# Fitting a nanobody to a Burkholderia VRR-NUC domain

A protein surface made of oily side chains and exposed backbone poses two chemical problems at once. The side chains need nonpolar company of the right shape, while the backbone needs hydrogen-bond partners at the right distance and angle. This site, on a VRR-NUC domain-containing protein from Burkholderia, has both features, and the binder here is a nanobody (VHH).

None of these binders has been made or assayed, so every structure and outcome is a computed prediction.

Target sequence: MKKLSTLEHEIEDRLVLGLARAGHLCLKFISPGFPGVPDRIVLTADGRVFFIECKAPNMPLRRTQPAVLGLLRKMGHRVEVIDTFAQVEQILAEVCA

Starting nanobody: DVQLVESGGGLVQAGGSLRVSCAASGRILGIVSAGWFRQAPGKEREFVAAIMWGSGSTYYADSVKGRFTISRDSAKNTVYLQMNSLKPEDTAVYYCAAMILQPSPDTGELQVVLYWGQGTQVTVSS

This is the structural model for those sequences.
Amino acid sequence: MKKLSTLEHEIEDRLVLGLARAGHLCLKFISPGFPGVPDRIVLTADGRVFFIECKAPNMPLRRTQPAVLGLLRKMGHRVEVIDTFAQVEQILAEVCA
Amino acid sequence: DVQLVESGGGLVQAGGSLRVSCAASGRILGIVSAGWFRQAPGKEREFVAAIMWGSGSTYYADSVKGRFTISRDSAKNTVYLQMNSLKPEDTAVYYCAAMILQPSPDTGELQVVLYWGQGTQVTVSS
Repeated sequence: MKKLSTLEHEIEDRLVLGLARAGHLCLKFISPGFPGVPDRIVLTADGRVFFIECKAPNMPLRRTQPAVLGLLRKMGHRVEVIDTFAQVEQILAEVCA
Repeated sequence: DVQLVESGGGLVQAGGSLRVSCAASGRILGIVSAGWFRQAPGKEREFVAAIMWGSGSTYYADSVKGRFTISRDSAKNTVYLQMNSLKPEDTAVYYCAAMILQPSPDTGELQVVLYWGQGTQVTVSS
């Protein structure tokens, strides 16, 4: 039986690999001193930027995350929170279209 | 490491103008975006303006549209905020923020890191 942390890594890995096949970067996103940023930032080949938070299935956002995600959205950035392989496939289909 | 240093804050009368600058230095492979946030006493930090480094696309909070202009100088890794028609409610500490592309110090893996400056005080008197 797979652990939730293993499933989270598999979801993230599928996202990273699928985006890389399409020529896009899915990089770690880090904020020293300010917790709650999304795990990943996507830099598409055509210049779009958006953020993805990968969670283990059914894991809630930590209390500090909604405020940070809100700030990123106010800057005009798309921010997605995903915890399923189906959501990964939806993102890949949308970005590769 | 990367440092963001703000300058240009100060005291100005209502209706006046100020220009603040933020210079980024250190291990920078690229800048993804940069922007300005502000925080008044007793309030949450709020978004002011942002610029996408490659495209030059700009974004503004509704409260500053038409009065503030964000710009960048890519050769100097510097972002600017021109603030015109200043009002007392614009009084705040203004923080520069930038999303910096750089290698991880531990693994060399490419990553994007959000850095913040120390802030610069802007005070608008009535």

Residues are numbered sequentially along each chain, not by an antibody scheme.

In the starting model, the nanobody's CDR3 loop runs along the target strand that carries Lys28, Phe29 and Ile30. Framework and CDR2 residues meet the target helix bearing Leu71, Lys74 and Met75, while CDR1 reaches the target's Leu43 and Val49. A script picks the replacements, and each mutant is built from and compared with the best design so far, the incumbent.

## V112E

What happens when CDR3's Val112 becomes glutamate? The mutant is far inferior by the score, and no reliable pose emerges.

Val112 makes backbone hydrogen bonds with the target's Lys28 and Ile30 and rests its side chain on Phe29 and Ile41. A carboxylate among those nonpolar groups would probably lose water with nothing to compensate.

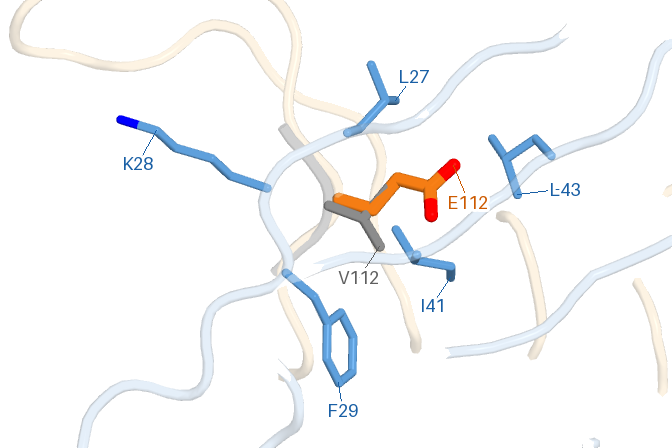
V112E laid onto the earlier pose near target Lys28, Phe29 and Ile41, with the old side chain gray, the new one orange and target residues blue. Here and below, any dashes link polar atoms that lie close in one sampled model; the text goes by what most predictions agree on, which may be fewer bonds.

## L110I and Q111A

How does CDR3 fare with isoleucine at 110 and alanine at 111? The modelled interface deteriorates sharply, leaving the nanobody without a dependable placement.

In the incumbent, Leu110 lies against target Leu27, and Gln111 against Lys28 and Ile30. Moving one side chain's branch point and truncating its neighbor may loosen this end of the loop, but the two effects cannot be separated.

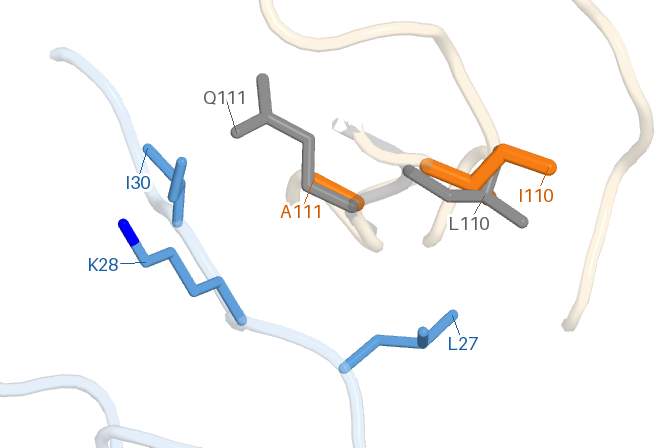
L110I and Q111A laid onto the earlier pose beside target Leu27, Lys28 and Ile30.

## V112L

And leucine in place of Val112? This mutant is inferior by a wide margin, and its pose is uncertain.

Leucine is nonpolar, so oiliness alone is not enough against the target's Phe29 and Ile41. Valine is shorter and branches at the beta carbon, which favors an extended backbone. That shape may be what lets it fit while pairing with the target strand.

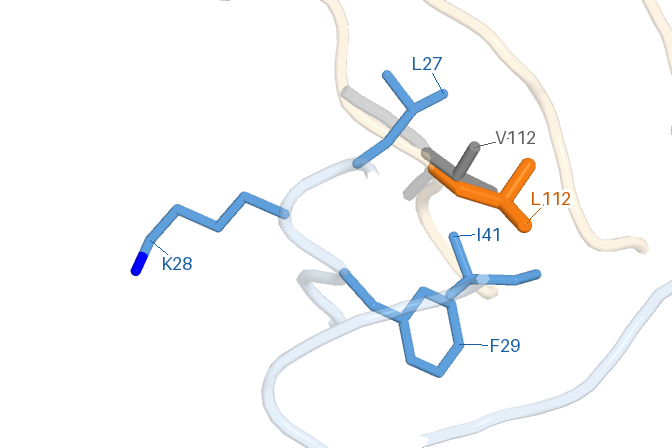
V112L with target Leu27, Lys28, Phe29 and Ile41.

## A50T

What does threonine do at CDR2's Ala50? The mutant is superior by the score and becomes the incumbent.

Ala50 packs against target Met75, whereas Thr50 only grazes it. The binder's Met99 picks up target Ile41, while its Phe47 loses Lys74 and its Met52 loses His77. A small resettling of the interface is possible, but these contacts do not explain the gain.

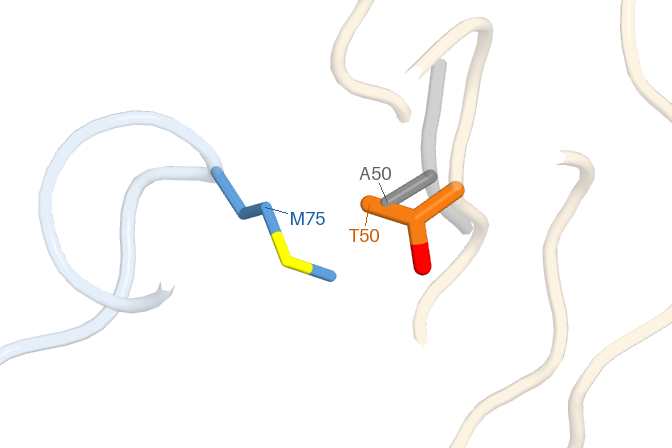
A50T beside target Met75.

## M52Y and M99F

Can aromatic rings stand in for the methionines at 52 in CDR2 and 99 in CDR3? With both, the modelled interface deteriorates severely, and no trustworthy pose remains.

Met52 touches target Val49, and Met99 nestles among Phe29, Ile41 and Phe51. Methionine bends to fit its surroundings, while a rigid ring may crowd them. Either replacement, or both, could be responsible.

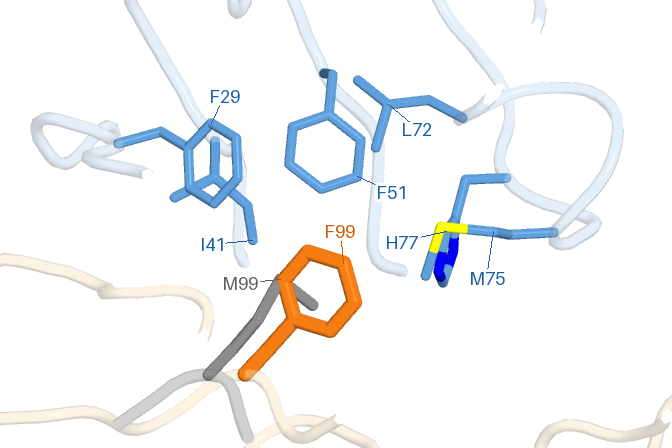
M99F among target Phe29, Ile41, Phe51 and Met75.

## M99R and V112H

What about arginine at 99 together with histidine at 112? The pair is much inferior by the score and yields no convincing complex.

The binder's Met99 and Val112 both contact the target's Phe29 and Ile41. Putting a charge and a polar ring into that shared nonpolar patch is plausibly costly, although neither is tested alone.

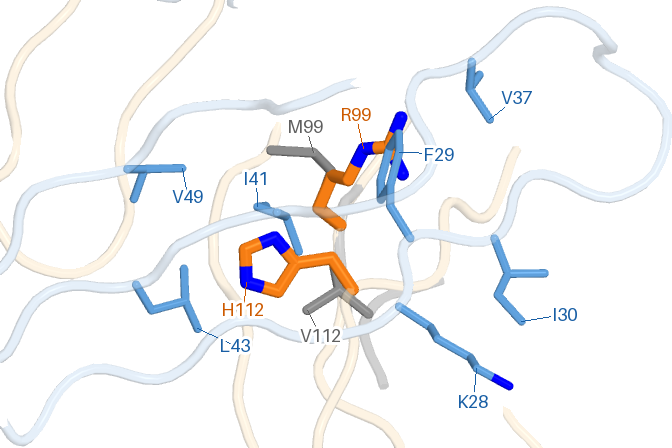
M99R and V112H laid onto the earlier pose near target Phe29, Ile30, Ile41 and Val49.

## Q111N and V112P

How do asparagine at 111 and proline at 112 affect CDR3? The modelled interface deteriorates greatly, and the docking becomes unreliable.

Gln111 lies against target Lys28, and asparagine has less reach. Proline lacks the backbone NH that a residue in Val112's place can offer the target strand. That makes it the likelier culprit, though the pair does not prove it.

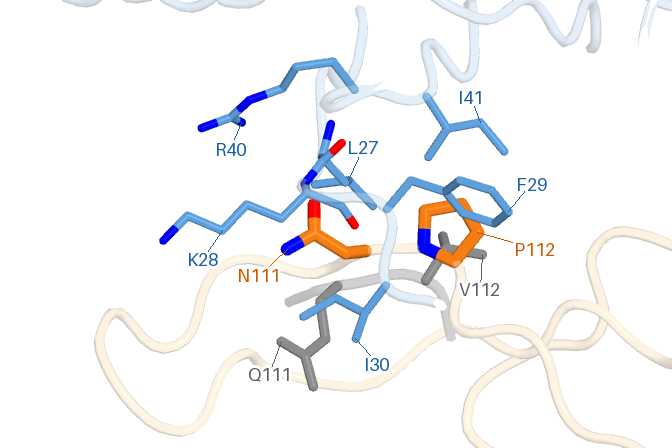
Q111N and V112P laid onto the earlier pose along target Lys28, Phe29, Ile30 and Ile41.

## Q111V

What if Gln111 alone becomes valine? The score is essentially unchanged, and the incumbent stays.

Where glutamine touches target Lys28, valine touches Ile30, and the binder's Glu109 takes over the Lys28 contact. The glutamine amide therefore seems dispensable, at least when a branched side chain replaces it.

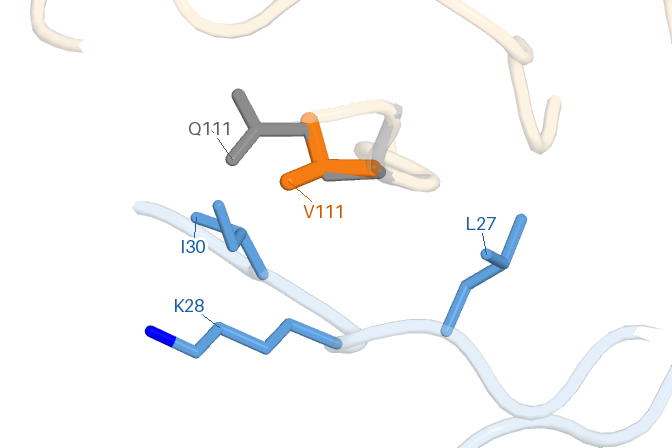
Q111V beside target Leu27, Lys28 and Ile30.

## L114F

What does phenylalanine make of CDR3 position 114? The mutant ties with the incumbent and is not kept.

Like leucine, it packs against target Phe29 and Ser31 and keeps a backbone hydrogen bond with Ile30. The ring also reaches Phe34, but the binder's Met99 loses Ile41. There is evidently room for a ring, and the gain and loss may cancel.

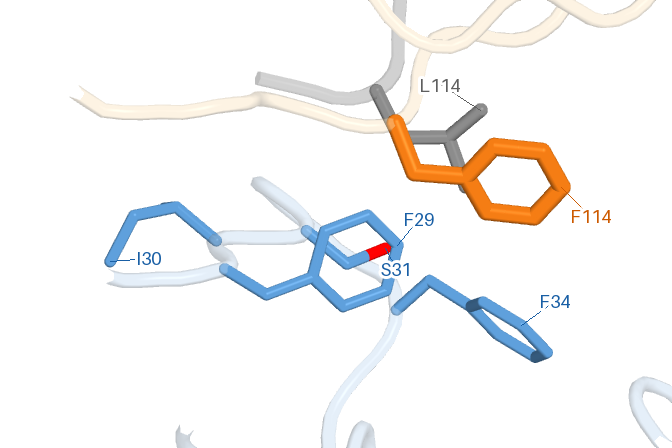
L114F with target Phe29, Ile30, Ser31 and Phe34.

## V113A

What follows from trimming CDR3's Val113 to alanine? The modelled interface holds level, so valine remains.

Val113 touches target Ile30 and Pro32, and alanine keeps only Ile30. The binder's Tyr115 steps in against Pro32, while its Val32 loses Leu43. Bulk at 113 appears to matter little, perhaps because a neighbor can cover for it.

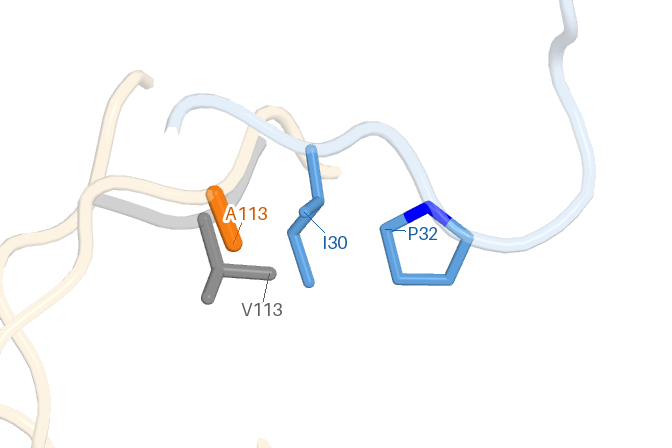
V113A next to target Ile30 and Pro32.

## V113E

And glutamate at the same position? This mutant is far inferior by the score.

Glu113 retains target Ile30 and loses Pro32, as alanine does, so that loss alone is an unlikely explanation. More probably, a charged group is unwelcome beside these nonpolar residues. Here, too, no binder neighbor picks up Pro32.

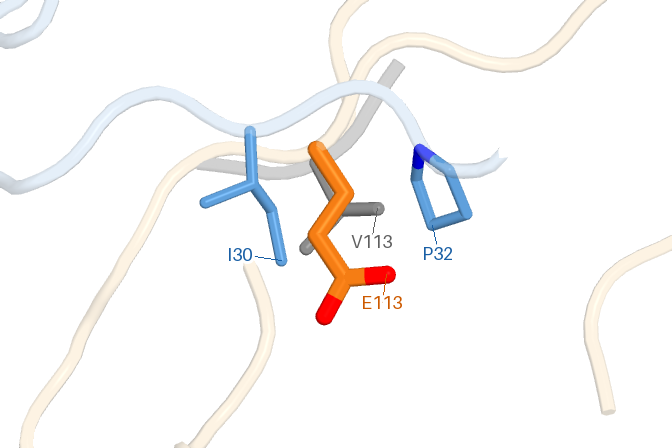
V113E next to target Ile30 and Pro32.

## L114D

How does aspartate compare with Leu114? The modelled interface deteriorates.

Asp114 keeps the contacts with target Phe29 and Ser31 and the backbone bond with Ile30. It even adds a hydrogen bond to Ser31, and the binder's Met52 regains His77. The likely lesson is that a new hydrogen bond need not repay the cost of removing water from a charge beside an aromatic ring.

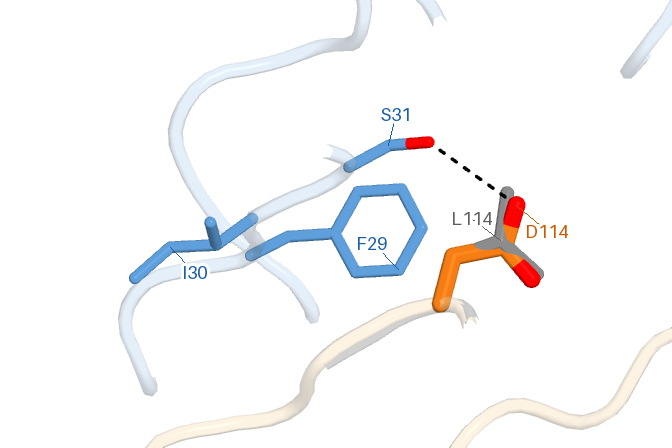
L114D with target Phe29, Ile30 and Ser31.

## V32I

Does an extra carbon at CDR1's Val32 matter? By the score it makes no real difference, and the incumbent stands.

Isoleucine meets the same target residues as valine, Leu43 and Val49. Either branched side chain seems adequate for this nonpolar spot.

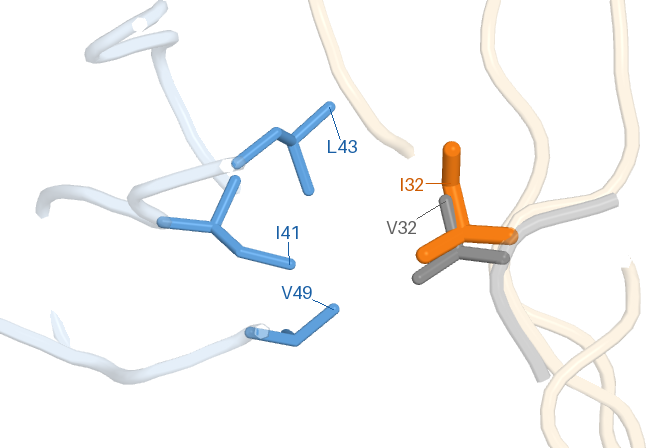
V32I near target Ile41, Leu43 and Val49.

## Y59K and L114Y

What comes of lysine at CDR2's Tyr59 combined with tyrosine at 114? The modelled interface improves, and both replacements join Thr50 in the new incumbent.

Tyr59 touches target Gly76, while Lys59 touches Met75 as well, plausibly through its hydrocarbon stem. Tyr114 keeps leucine's contacts and adds Phe34, and the binder's Met99 loses Ile41. Phenylalanine produces that same pattern with no benefit, so the gain might come from the lysine, the tyrosine hydroxyl or the combination.

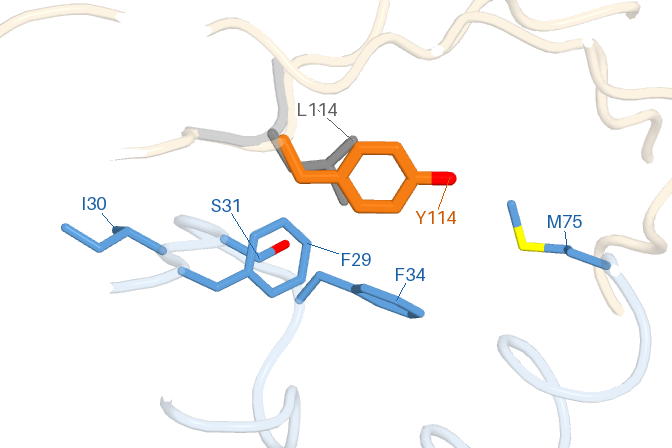
L114Y among target Phe29, Ile30, Ser31, Phe34 and Met75.

## Y114W

What happens when Tyr114 becomes tryptophan? The mutant is superior by the score and takes over as incumbent.

Trp114 preserves the packing on target Phe29, Ser31 and Phe34 and the backbone bond with Ile30. It extends to Val37, Leu72 and Met75 and adds a hydrogen bond to Ser31 that involves the backbone. This lone replacement earns the credit, probably because the broad indole spans a nonpolar space between the target's strand, loop and helix that smaller side chains leave partly empty.

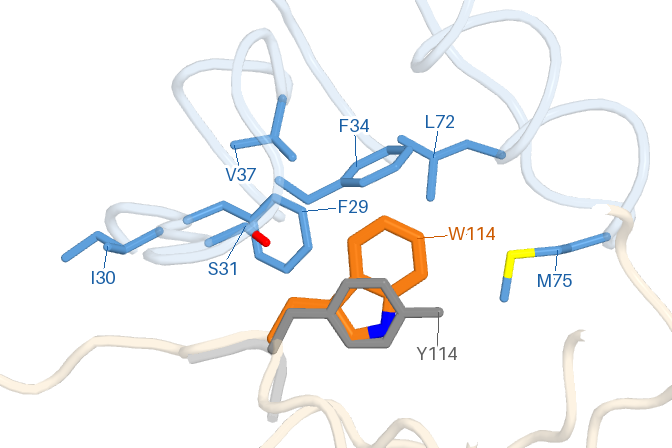
Y114W among target Phe29, Ser31, Phe34, Val37, Leu72 and Met75.

## L110W

How does tryptophan fare in place of Leu110? The modelled interface neither improves nor deteriorates appreciably, and leucine stays.

Trp110 keeps target Leu27 and adds Leu25. This end of the site may be too open for added bulk to pay off.

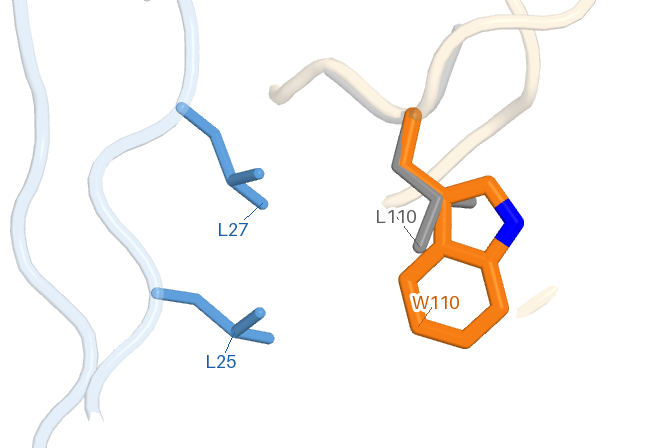
L110W beside target Leu25 and Leu27.

## V32I and K59H

What about isoleucine at 32 paired with histidine at 59? The mutant is on a par with the incumbent, and neither replacement is carried forward.

Position 32 trades target Val49 for Leu43. His59 keeps Met75 and Gly76 and hydrogen-bonds to the backbone of Lys74. The binder's Trp116 also bonds to target Ser31, while its Gln111 loses Ile30. The added hydrogen bonds bring no net predicted benefit.

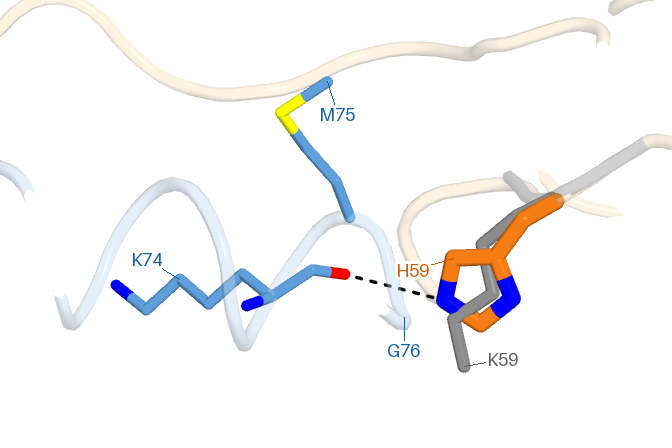
K59H near target Lys74, Met75 and Gly76.

## M52I

Can isoleucine replace CDR2's Met52? The score stays about the same, and methionine is retained.

Met52 rests on target Val49, whereas Ile52 merely brushes His77. The Val49 contact from this position seems to contribute little.

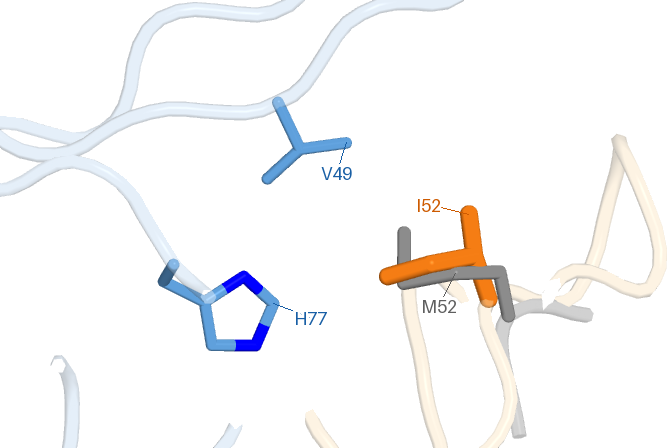
M52I near target Val49 and His77.

## What this target wants from a binder

The best design carries A50T, Y59K and L114W, the last reached by way of tyrosine. It is far superior to the start by the score, and its interface is predicted with confidence.

Final nanobody: DVQLVESGGGLVQAGGSLRVSCAASGRILGIVSAGWFRQAPGKEREFVATIMWGSGSTKYADSVKGRFTISRDSAKNTVYLQMNSLKPEDTAVYYCAAMILQPSPDTGELQVVWYWGQGTQVTVSS

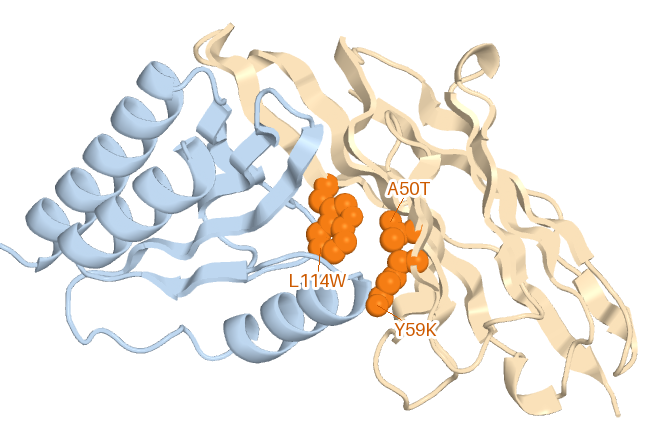
The whole final complex, with the target pale blue, the binder pale orange and the side chains that differ from the start as orange spheres.

The predictions favor a CDR3 that pairs its backbone with the target's Lys28 and Ile30 through binder positions 112 and 114. At 112 they favor compact, beta-branched valine, since every mutant that changes it loses a reliable pose. At 114 they favor tryptophan, which reaches from target Phe29 and Phe34 across to Leu72 and Met75.

Around that core, the modelled binder keeps flexible Met99 against target Phe29 and Phe51, framework Phe37 and Phe47 on the helix, and Trp116 on Phe34. The framework residues are never varied, and Met99 changes only in pairs, so their individual importance is unsettled. Thr50 is favored for reasons the contacts leave unclear, and Lys59 only as part of a pair.

Binder positions 32, 52, 110, 111 and 113 each tolerate an uncharged, largely nonpolar alternative without gaining from it, although changing 110 and 111 together to isoleucine and alanine is strongly disfavored. Above all, the predictions argue against acidic side chains at 112 through 114, against extra length at 112, and against giving up nonpolar packing for the sake of a hydrogen bond.